Designing a minibinder against a Plesiomonas toxin

Our target is a toxin from Plesiomonas, or possibly one domain of it: MPTQTAFPARLSPITEWQIVLTQLLKTHYGLALNDTPFSDEQAIRTSIHAGLTLSEALNSFVDKYNLQRIDQVAFYCDPTPYISAYDIQRARRITGLAAIH

We begin with this minibinder: PEVVEVKGLRFIIRKIGRSKDPSNEPEYLVELDSGYIENKLLKLFKDEEKKERFKNFMRSLKNAKLYAGGRVELTLTESKLKEFLEFLKEVEQ

Predicted structure:
């Protein structure tokens, strides 16, 4: 029997969103999930049913509330408040969800 | 600046100028000293219809800022501030 699971347990899309969003919000904006609507599972369910990706939902919130990144240096040539595909890929790697997508 | 307190939530309200839209209304900055205002207020509404109206009101706002640590600033015209305060009275009940 494998000492480490060869296949990660399947997570609901809602749980995956909350894990990744928790990492992204903390790392890039200094926020907890409870500082956003995404602590409510129904808000995530509504977003998924509307066909939004995680990045689209988060970036809409970033735009709505004028979030500012806390992880950009003063010399960043083209700063952006938005979450990029690289940020999501890194968050998935850090949280152990990269192999699922 | 004026302070309004509802169910343990403190709102600091200060006039900051006038709207640049044609209404030329007075504008106010509304600060909650911690946390995301919408989440904290939504769970205090007992009437689902009023709760949905508050969600729609918050969605209509264009000048909200959320800072690291969860502090929120809303820039509201006088008419929007009056609507916001009416929602607070409903929560107070």
């Amino acid at each position: 029997m494998p000492t480490q699971t060869a296949f990660p347990a399947r997570l609901s899309p809602i749980t995956e969103w909350q894990i990744v969003l928790t990492q992204l919000l903390k790392t890039h904006y200094g926020l907890a999930l409870n500082d956003t609507p995404f602590s409510d599972e129904q808000a995530i369910r509504t977003s998924i049913h509307a066909g939004l990706t995680l990045s689209e939902a988060l970036n809409s919130f970033v735009d709505k509330y004028n979030l500012q990144r806390i992880d950009q240096v003063a010399f960043y040539c083209d700063p952006t408040p938005y979450i990029s595909a690289y940020d999501i890929q890194r968050a998935r790697r850090i949280t152990g969800l990269a192999a699922i997508h | 600046p004026e302070v309004v307190e509802v169910k343990g939530l403190r709102f600091i309200i200060r006039k900051i100028g006038r709207s640049k839209d044609p209404s030329n209304e007075p504008e106010y900055l509304v600060e909650l000293d911690s946390g995301y205002i919408e989440n904290k207020l939504l769970k205090l509404f007992k009437d689902e219809e009023k709760k949905e109206r508050f969600k729609n009101f918050m969605r209509s706002l264009k000048n909200a800022k959320l800072y690291a640590g969860g502090r929120v600033e809303l820039t509201l015209t006088e008419s929007k501030l009056k609507e916001f305060l009416e929602f607070l009275k409903e929560v107070e009940q």

Every structure and every effect on binding described here is a computed estimate, with no experiment behind it.

1. After Leu66Tyr and Tyr67His, the predicted affinity for the target is far lower than that of the starting design, our first reference. In that design, binder Leu66 sits on a strand, nestled against target Leu31, Phe61, Tyr65 and Leu67, while binder Tyr67 only grazes target Leu31. The variant has no reliable bound structure. A tyrosine may be too bulky for that hydrophobic patch, but we cannot separate the two substitutions, and we keep neither.

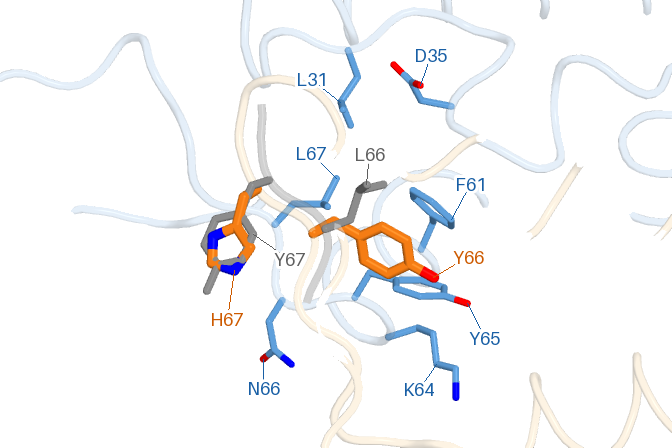
Leu66Tyr and Tyr67His near target Leu31, Phe61, Tyr65 and Leu67, with old side chains in gray, new ones in orange and target residues in blue. Dashes in these pictures mark polar contacts in a single prediction; the text goes by what most predictions agree on, which may be fewer bonds.

2. The modeled interaction made by the Ala64Leu variant gains strength over the reference. Binder Ala64, on the same strand, rests against target Tyr65, and its backbone hydrogen-bonds to target Asn66. Leucine keeps both contacts and also reaches target Lys64. The likely benefit is extra buried nonpolar surface, since both a tyrosine ring and the carbon stem of a lysine make good partners for leucine. This variant becomes our reference.

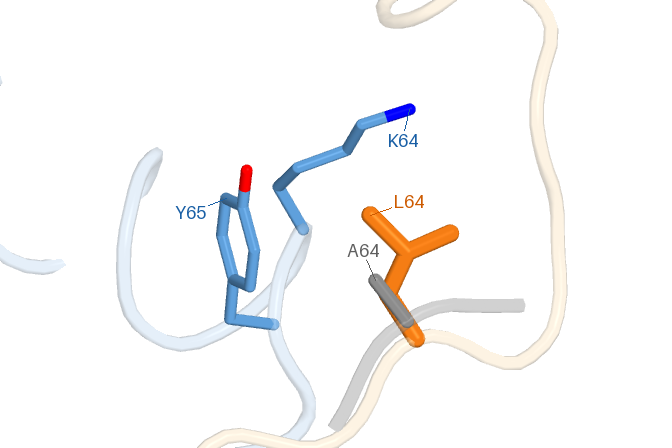
Ala64Leu beside target Lys64 and Tyr65.

3. The variant with Tyr36Ser and Leu66Gln should, by prediction, bind the target more avidly than the reference. In a binder loop, Tyr36 spreads across target Asp35, Thr36, Pro37, Phe61 and Tyr65, whereas serine touches only Thr36. Binder Gln66 gives up leucine's contact with target Phe61 but still lies against Leu31, Tyr65 and Leu67 and keeps the backbone pairing with Tyr65. It also adds a hydrogen bond to the backbone of target Asp35. Perhaps removing the ring makes room for that bond, though neither substitution can take the credit alone. We carry both forward.

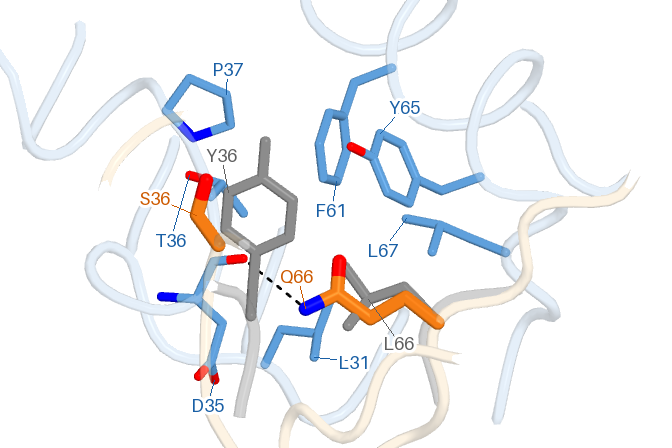
Tyr36Ser and Leu66Gln among target Leu31, Asp35, Thr36, Pro37, Phe61, Tyr65 and Leu67.

4. What we model here is Glu38Leu with Gln66Ile, and the pair appears to impair binding severely. In the reference, Glu38 on the binder's first helix hydrogen-bonds to target Tyr65, and binder Gln66 to the backbone of target Asp35. Neither new side chain can form a hydrogen bond, which may be why no convincing complex emerges. The reference stays as it is.

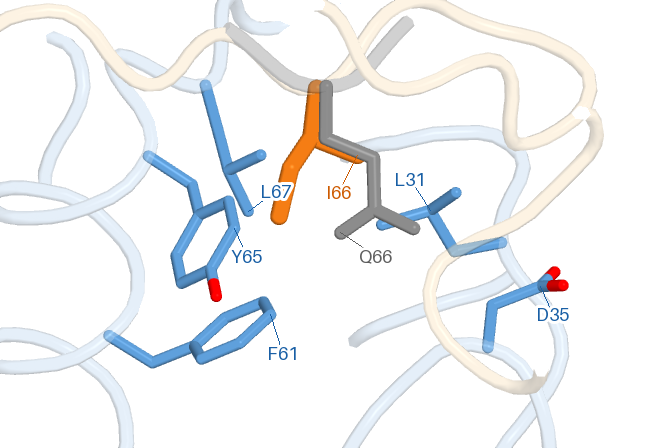
Gln66Ile near target Leu31, Asp35, Phe61, Tyr65 and Leu67.

5. After Glu38Met alone, the computed affinity is far lower. Methionine is about as long and flexible as glutamate, but it lacks the carboxylate that accepts a hydrogen bond from target Tyr65, and the binder can no longer be placed with confidence. Because this is a single substitution, we can infer that reach is not enough at this position and that the polar tip probably matters. We keep Glu38.

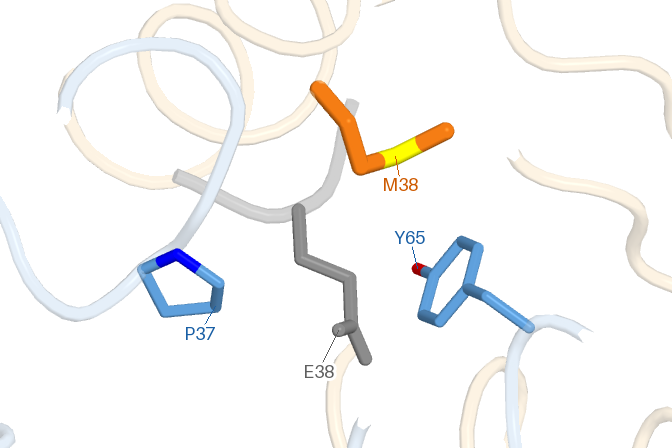
Glu38Met beside target Pro37 and Tyr65.

6. The predicted interaction made by the Leu61Phe variant loses a great deal of strength against the reference. Binder Leu61 lies in a loop and hydrogen-bonds to target Lys64 through its backbone. Phenylalanine could in principle do the same, so the contacts do not explain why the variant lacks a dependable binding mode. The leucine side chain may help hold the loop in shape, and we retain it.

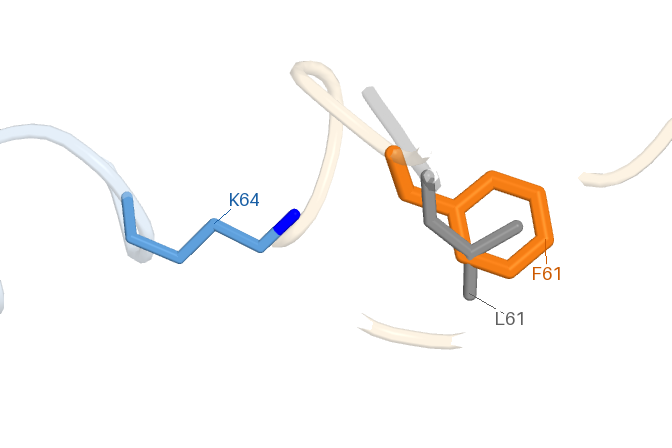
Leu61Phe near target Lys64.

7. The variant with Ser36Met and Leu61Val is expected to bind much less avidly than the reference, and its position on the target is uncertain. Binder Ser36 touches target Thr36, and binder Leu61 offers its backbone to target Lys64. Methionine needs more room than serine, although an earlier design accommodates tyrosine there. Valine is shorter than leucine and branches closer to the backbone, so it might disturb the loop. We cannot tell which matters, and both are dropped.

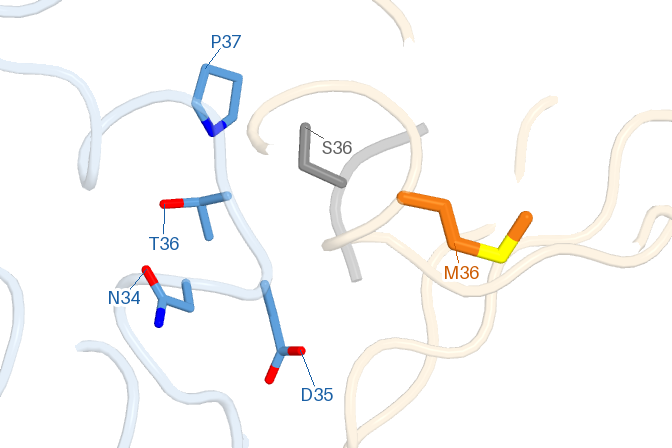
Ser36Met near target Asn34, Asp35, Thr36 and Pro37.

8. Modeling Ser36Arg together with Glu38Ile suggests that they greatly impair binding. Arginine brings a long, charged side chain to the small contact with target Thr36, and isoleucine removes the group that hydrogen-bonds to target Tyr65. No trustworthy complex results. Given what we see with Glu38Met, losing the glutamate could be sufficient, so we learn little about arginine itself. The reference is unchanged.

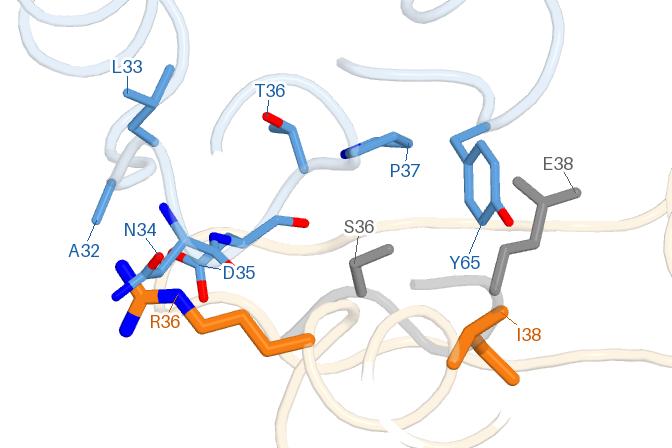
Ser36Arg and Glu38Ile near target Asn34, Asp35, Thr36, Pro37 and Tyr65.

9. After Met58Tyr, the predicted affinity is much lower. Met58 sits on the binder's second helix and, like binder Leu61, hydrogen-bonds to target Lys64 through its backbone. The variant has no well-defined bound arrangement, and that backbone contact alone does not tell us why. One possibility is that a rigid ring fits poorly where flexible methionine fits well, displacing the helix. Met58 stays.

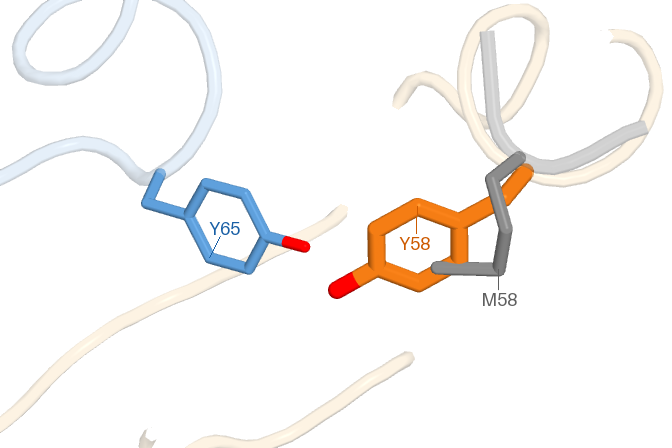
Met58Tyr near target Tyr65.

10. The computed interaction made by the variant with Met58Ile and Gln66Pro is far weaker than that of the reference, with no reliable placement on the target. Isoleucine puts a branched side chain at the helix position that bonds to target Lys64. Proline lacks both the side-chain amide that reaches target Asp35 and the backbone NH used in strand pairing, so it could disrupt the link to target Tyr65. That makes proline a plausible cause, though not an isolated one. We keep neither.

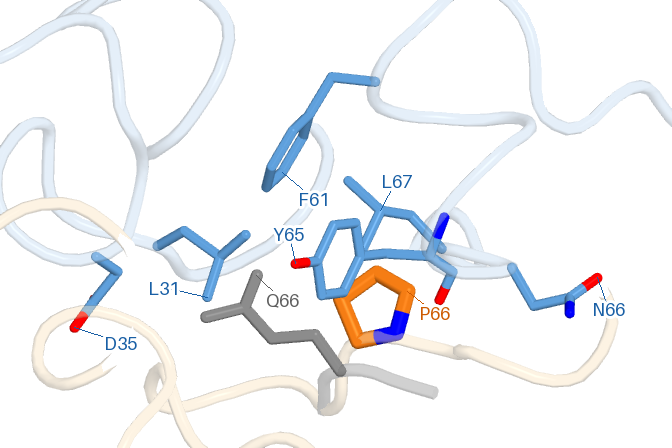
Gln66Pro among target Leu31, Asp35, Phe61, Tyr65, Asn66 and Leu67.

11. The variant with Glu38Tyr and Asn39Tyr should bind far less avidly, according to the model. In the reference, binder Glu38 hydrogen-bonds to target Tyr65, while binder Asn39 leans on target Pro37 and hydrogen-bonds to target Ser39. Tyrosine can form hydrogen bonds too, but its hydroxyl sits at the far end of a large ring. Two such rings probably cannot reproduce the original geometry, and we obtain no credible complex. Both original residues remain.

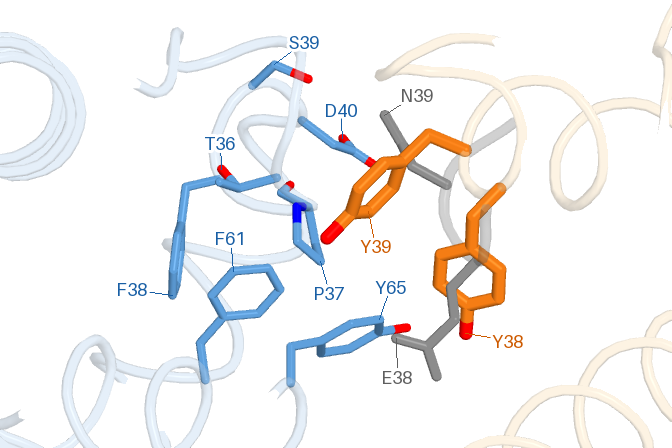
Glu38Tyr and Asn39Tyr near target Thr36, Pro37, Ser39, Asp40, Phe61 and Tyr65.

12. What is modeled in this case is Gly35Tyr, and it appears to impair binding sharply. Binder Gly35 lies in a loop that just brushes target Asn34 and Asp35. Adding a ring there yields no dependable bound structure. Glycine takes up very little room and allows backbone angles that other residues find costly, so either crowding or loop strain could be responsible. We keep the glycine.

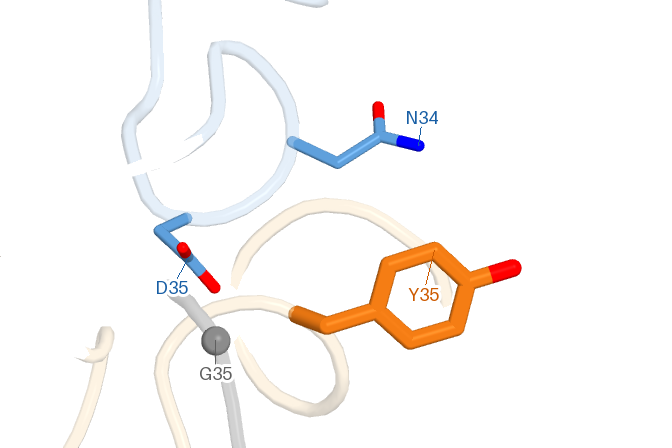
Gly35Tyr beside target Asn34 and Asp35.

13. After Arg59Glu and Lys65Arg, the predicted affinity is higher. Binder position 59, on the second helix, keeps its backbone hydrogen bond to target Lys64, and reversing its charge may make it a better neighbor for that lysine, although no salt bridge is seen. On the strand, binder Lys65 only skims target Tyr65 and Asn66, whereas arginine settles against Asn66 with its broader, flat tip. Either change could contribute, and the pair goes into our new reference.

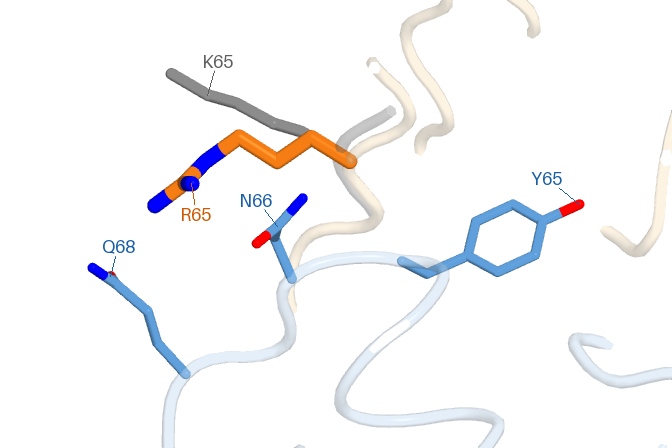
Lys65Arg near target Tyr65, Asn66 and Gln68.

14. The modeled interaction made by the variant with Leu64Ala and Val72Leu loses much of the reference's strength. Binder Leu64 covers target Lys64 and Tyr65, and binder Val72, on the next strand, also presses against that tyrosine. Returning to alanine undoes an earlier gain. Yet the starting design docks with alanine there and this variant does not dock convincingly, so crowding by the larger residue at 72 may contribute. We adopt neither substitution.

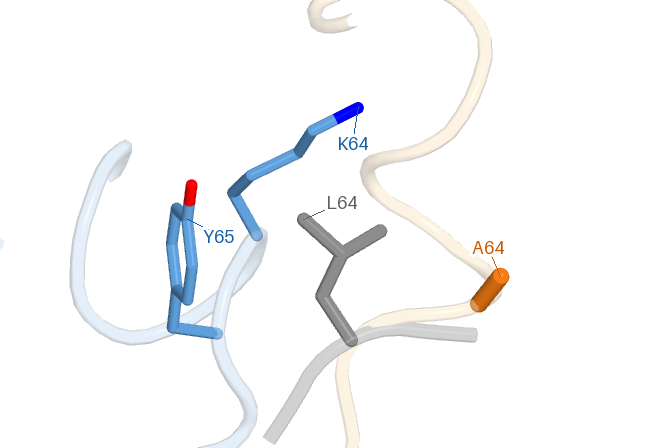
Leu64Ala beside target Lys64 and Tyr65.

15. The variant with Leu64Lys and Arg65Asp is predicted to bind much less avidly than the reference. Lysine puts a positive charge where leucine makes nonpolar contact with target Lys64 and Tyr65, and might be repelled by the target's own lysine. Aspartate is much shorter than the arginine lying against target Asn66, and opposite in charge. The binding mode becomes uncertain, and we cannot apportion the loss. The reference stands.

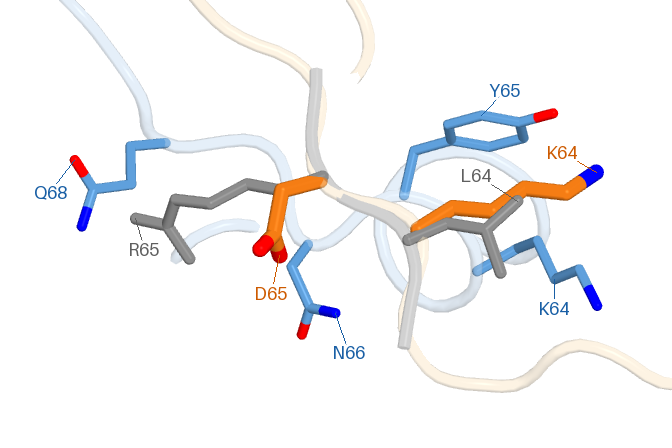
Leu64Lys and Arg65Asp near target Lys64, Tyr65, Asn66 and Gln68.

16. With Arg65Tyr on its own, the model points to severely impaired binding. Binder Arg65 rests against target Asn66, and with tyrosine in its place we have no reliable complex. A large, flat group is therefore not sufficient. Since both lysine and arginine are accommodated, this position may prefer a long, flexible, positively charged side chain, though the contacts reveal no charged partner. Arginine stays.

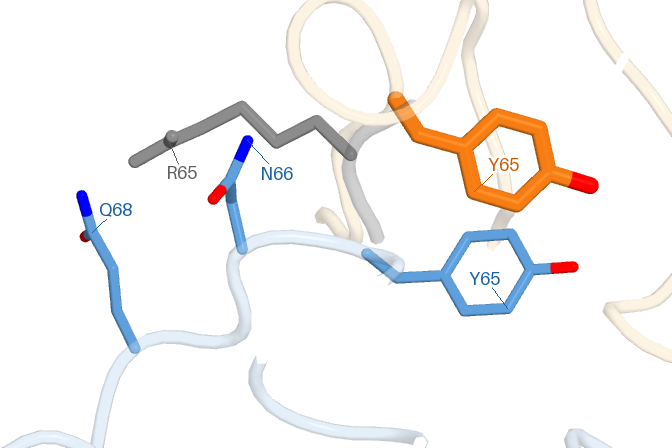
Arg65Tyr near target Tyr65, Asn66 and Gln68.

17. After Ser36Asp and Leu61Arg, the expected affinity is far lower, and the binder has no clear placement. Aspartate replaces the serine touching target Thr36 and brings a negative charge close to target Asp35. Arginine brings a positive charge to the binder loop whose backbone bonds to target Lys64. Like charges could repel at either site, or the loop may simply depend on leucine, as the other replacements at 61 also suggest. We discard both.

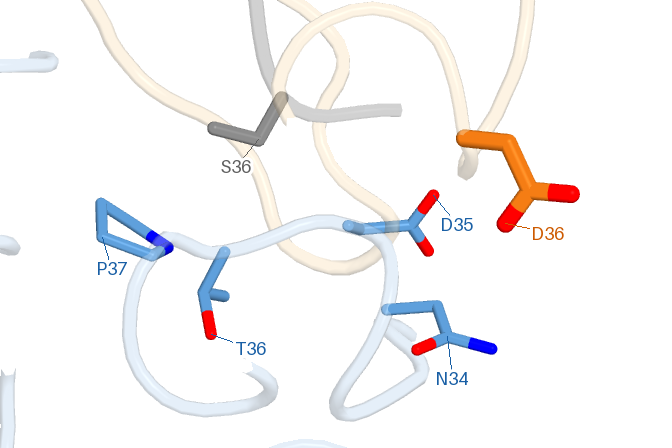
Ser36Asp near target Asn34, Asp35, Thr36 and Pro37.

The best design overall is variant 13, which carries Tyr36Ser, Arg59Glu, Ala64Leu, Lys65Arg and Leu66Gln. It is predicted to bind far better than the starting design, and its interface is modeled with confidence.

Here is its sequence: PEVVEVKGLRFIIRKIGRSKDPSNEPEYLVELDSGSIENKLLKLFKDEEKKERFKNFMESLKNLRQYAGGRVELTLTESKLKEFLEFLKEVEQ

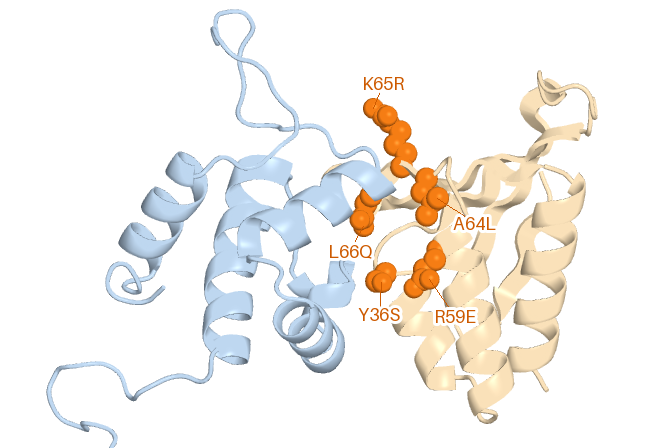
The whole final complex, with the target in pale blue, the binder in pale orange and the side chains that differ from the start as orange spheres.

So what does this target want from a binder? The predictions favor an interface built around target Tyr65. On the binder, leucine at 64 and valine at 72 supply nonpolar packing against it, and glutamate at 38 supplies a hydrogen bond. Glutamine at 66 pairs with its backbone, lies against target Leu31 and Leu67, and reaches the backbone of target Asp35. That glutamine is favored in combination with a small serine at binder position 36.

Around this center, the models favor a precisely placed backbone. Binder Met58, Glu59 and Leu61 all hydrogen-bond to target Lys64 through their main chain, while binder Gly35 and Gly69 do so to target Asp35 and Gly30, respectively. At the edges, binder Asn39 provides a compact amide that bonds to target Thr36 and Ser39, and binder Arg65, gained together with Glu59, provides a long side chain against target Asn66.

The clearest things to avoid, on these predictions, are an aromatic ring at binder position 35, 58, 61 or 65 and a nonpolar replacement for Glu38, each of which is costly as a single substitution. Tyrosine, isoleucine or proline at 66, lysine at 64 and leucine at 72 also look unfavorable, although we see them only in pairs. Even where a residue meets the target only through its backbone, the models suggest that its side chain needs choosing with care.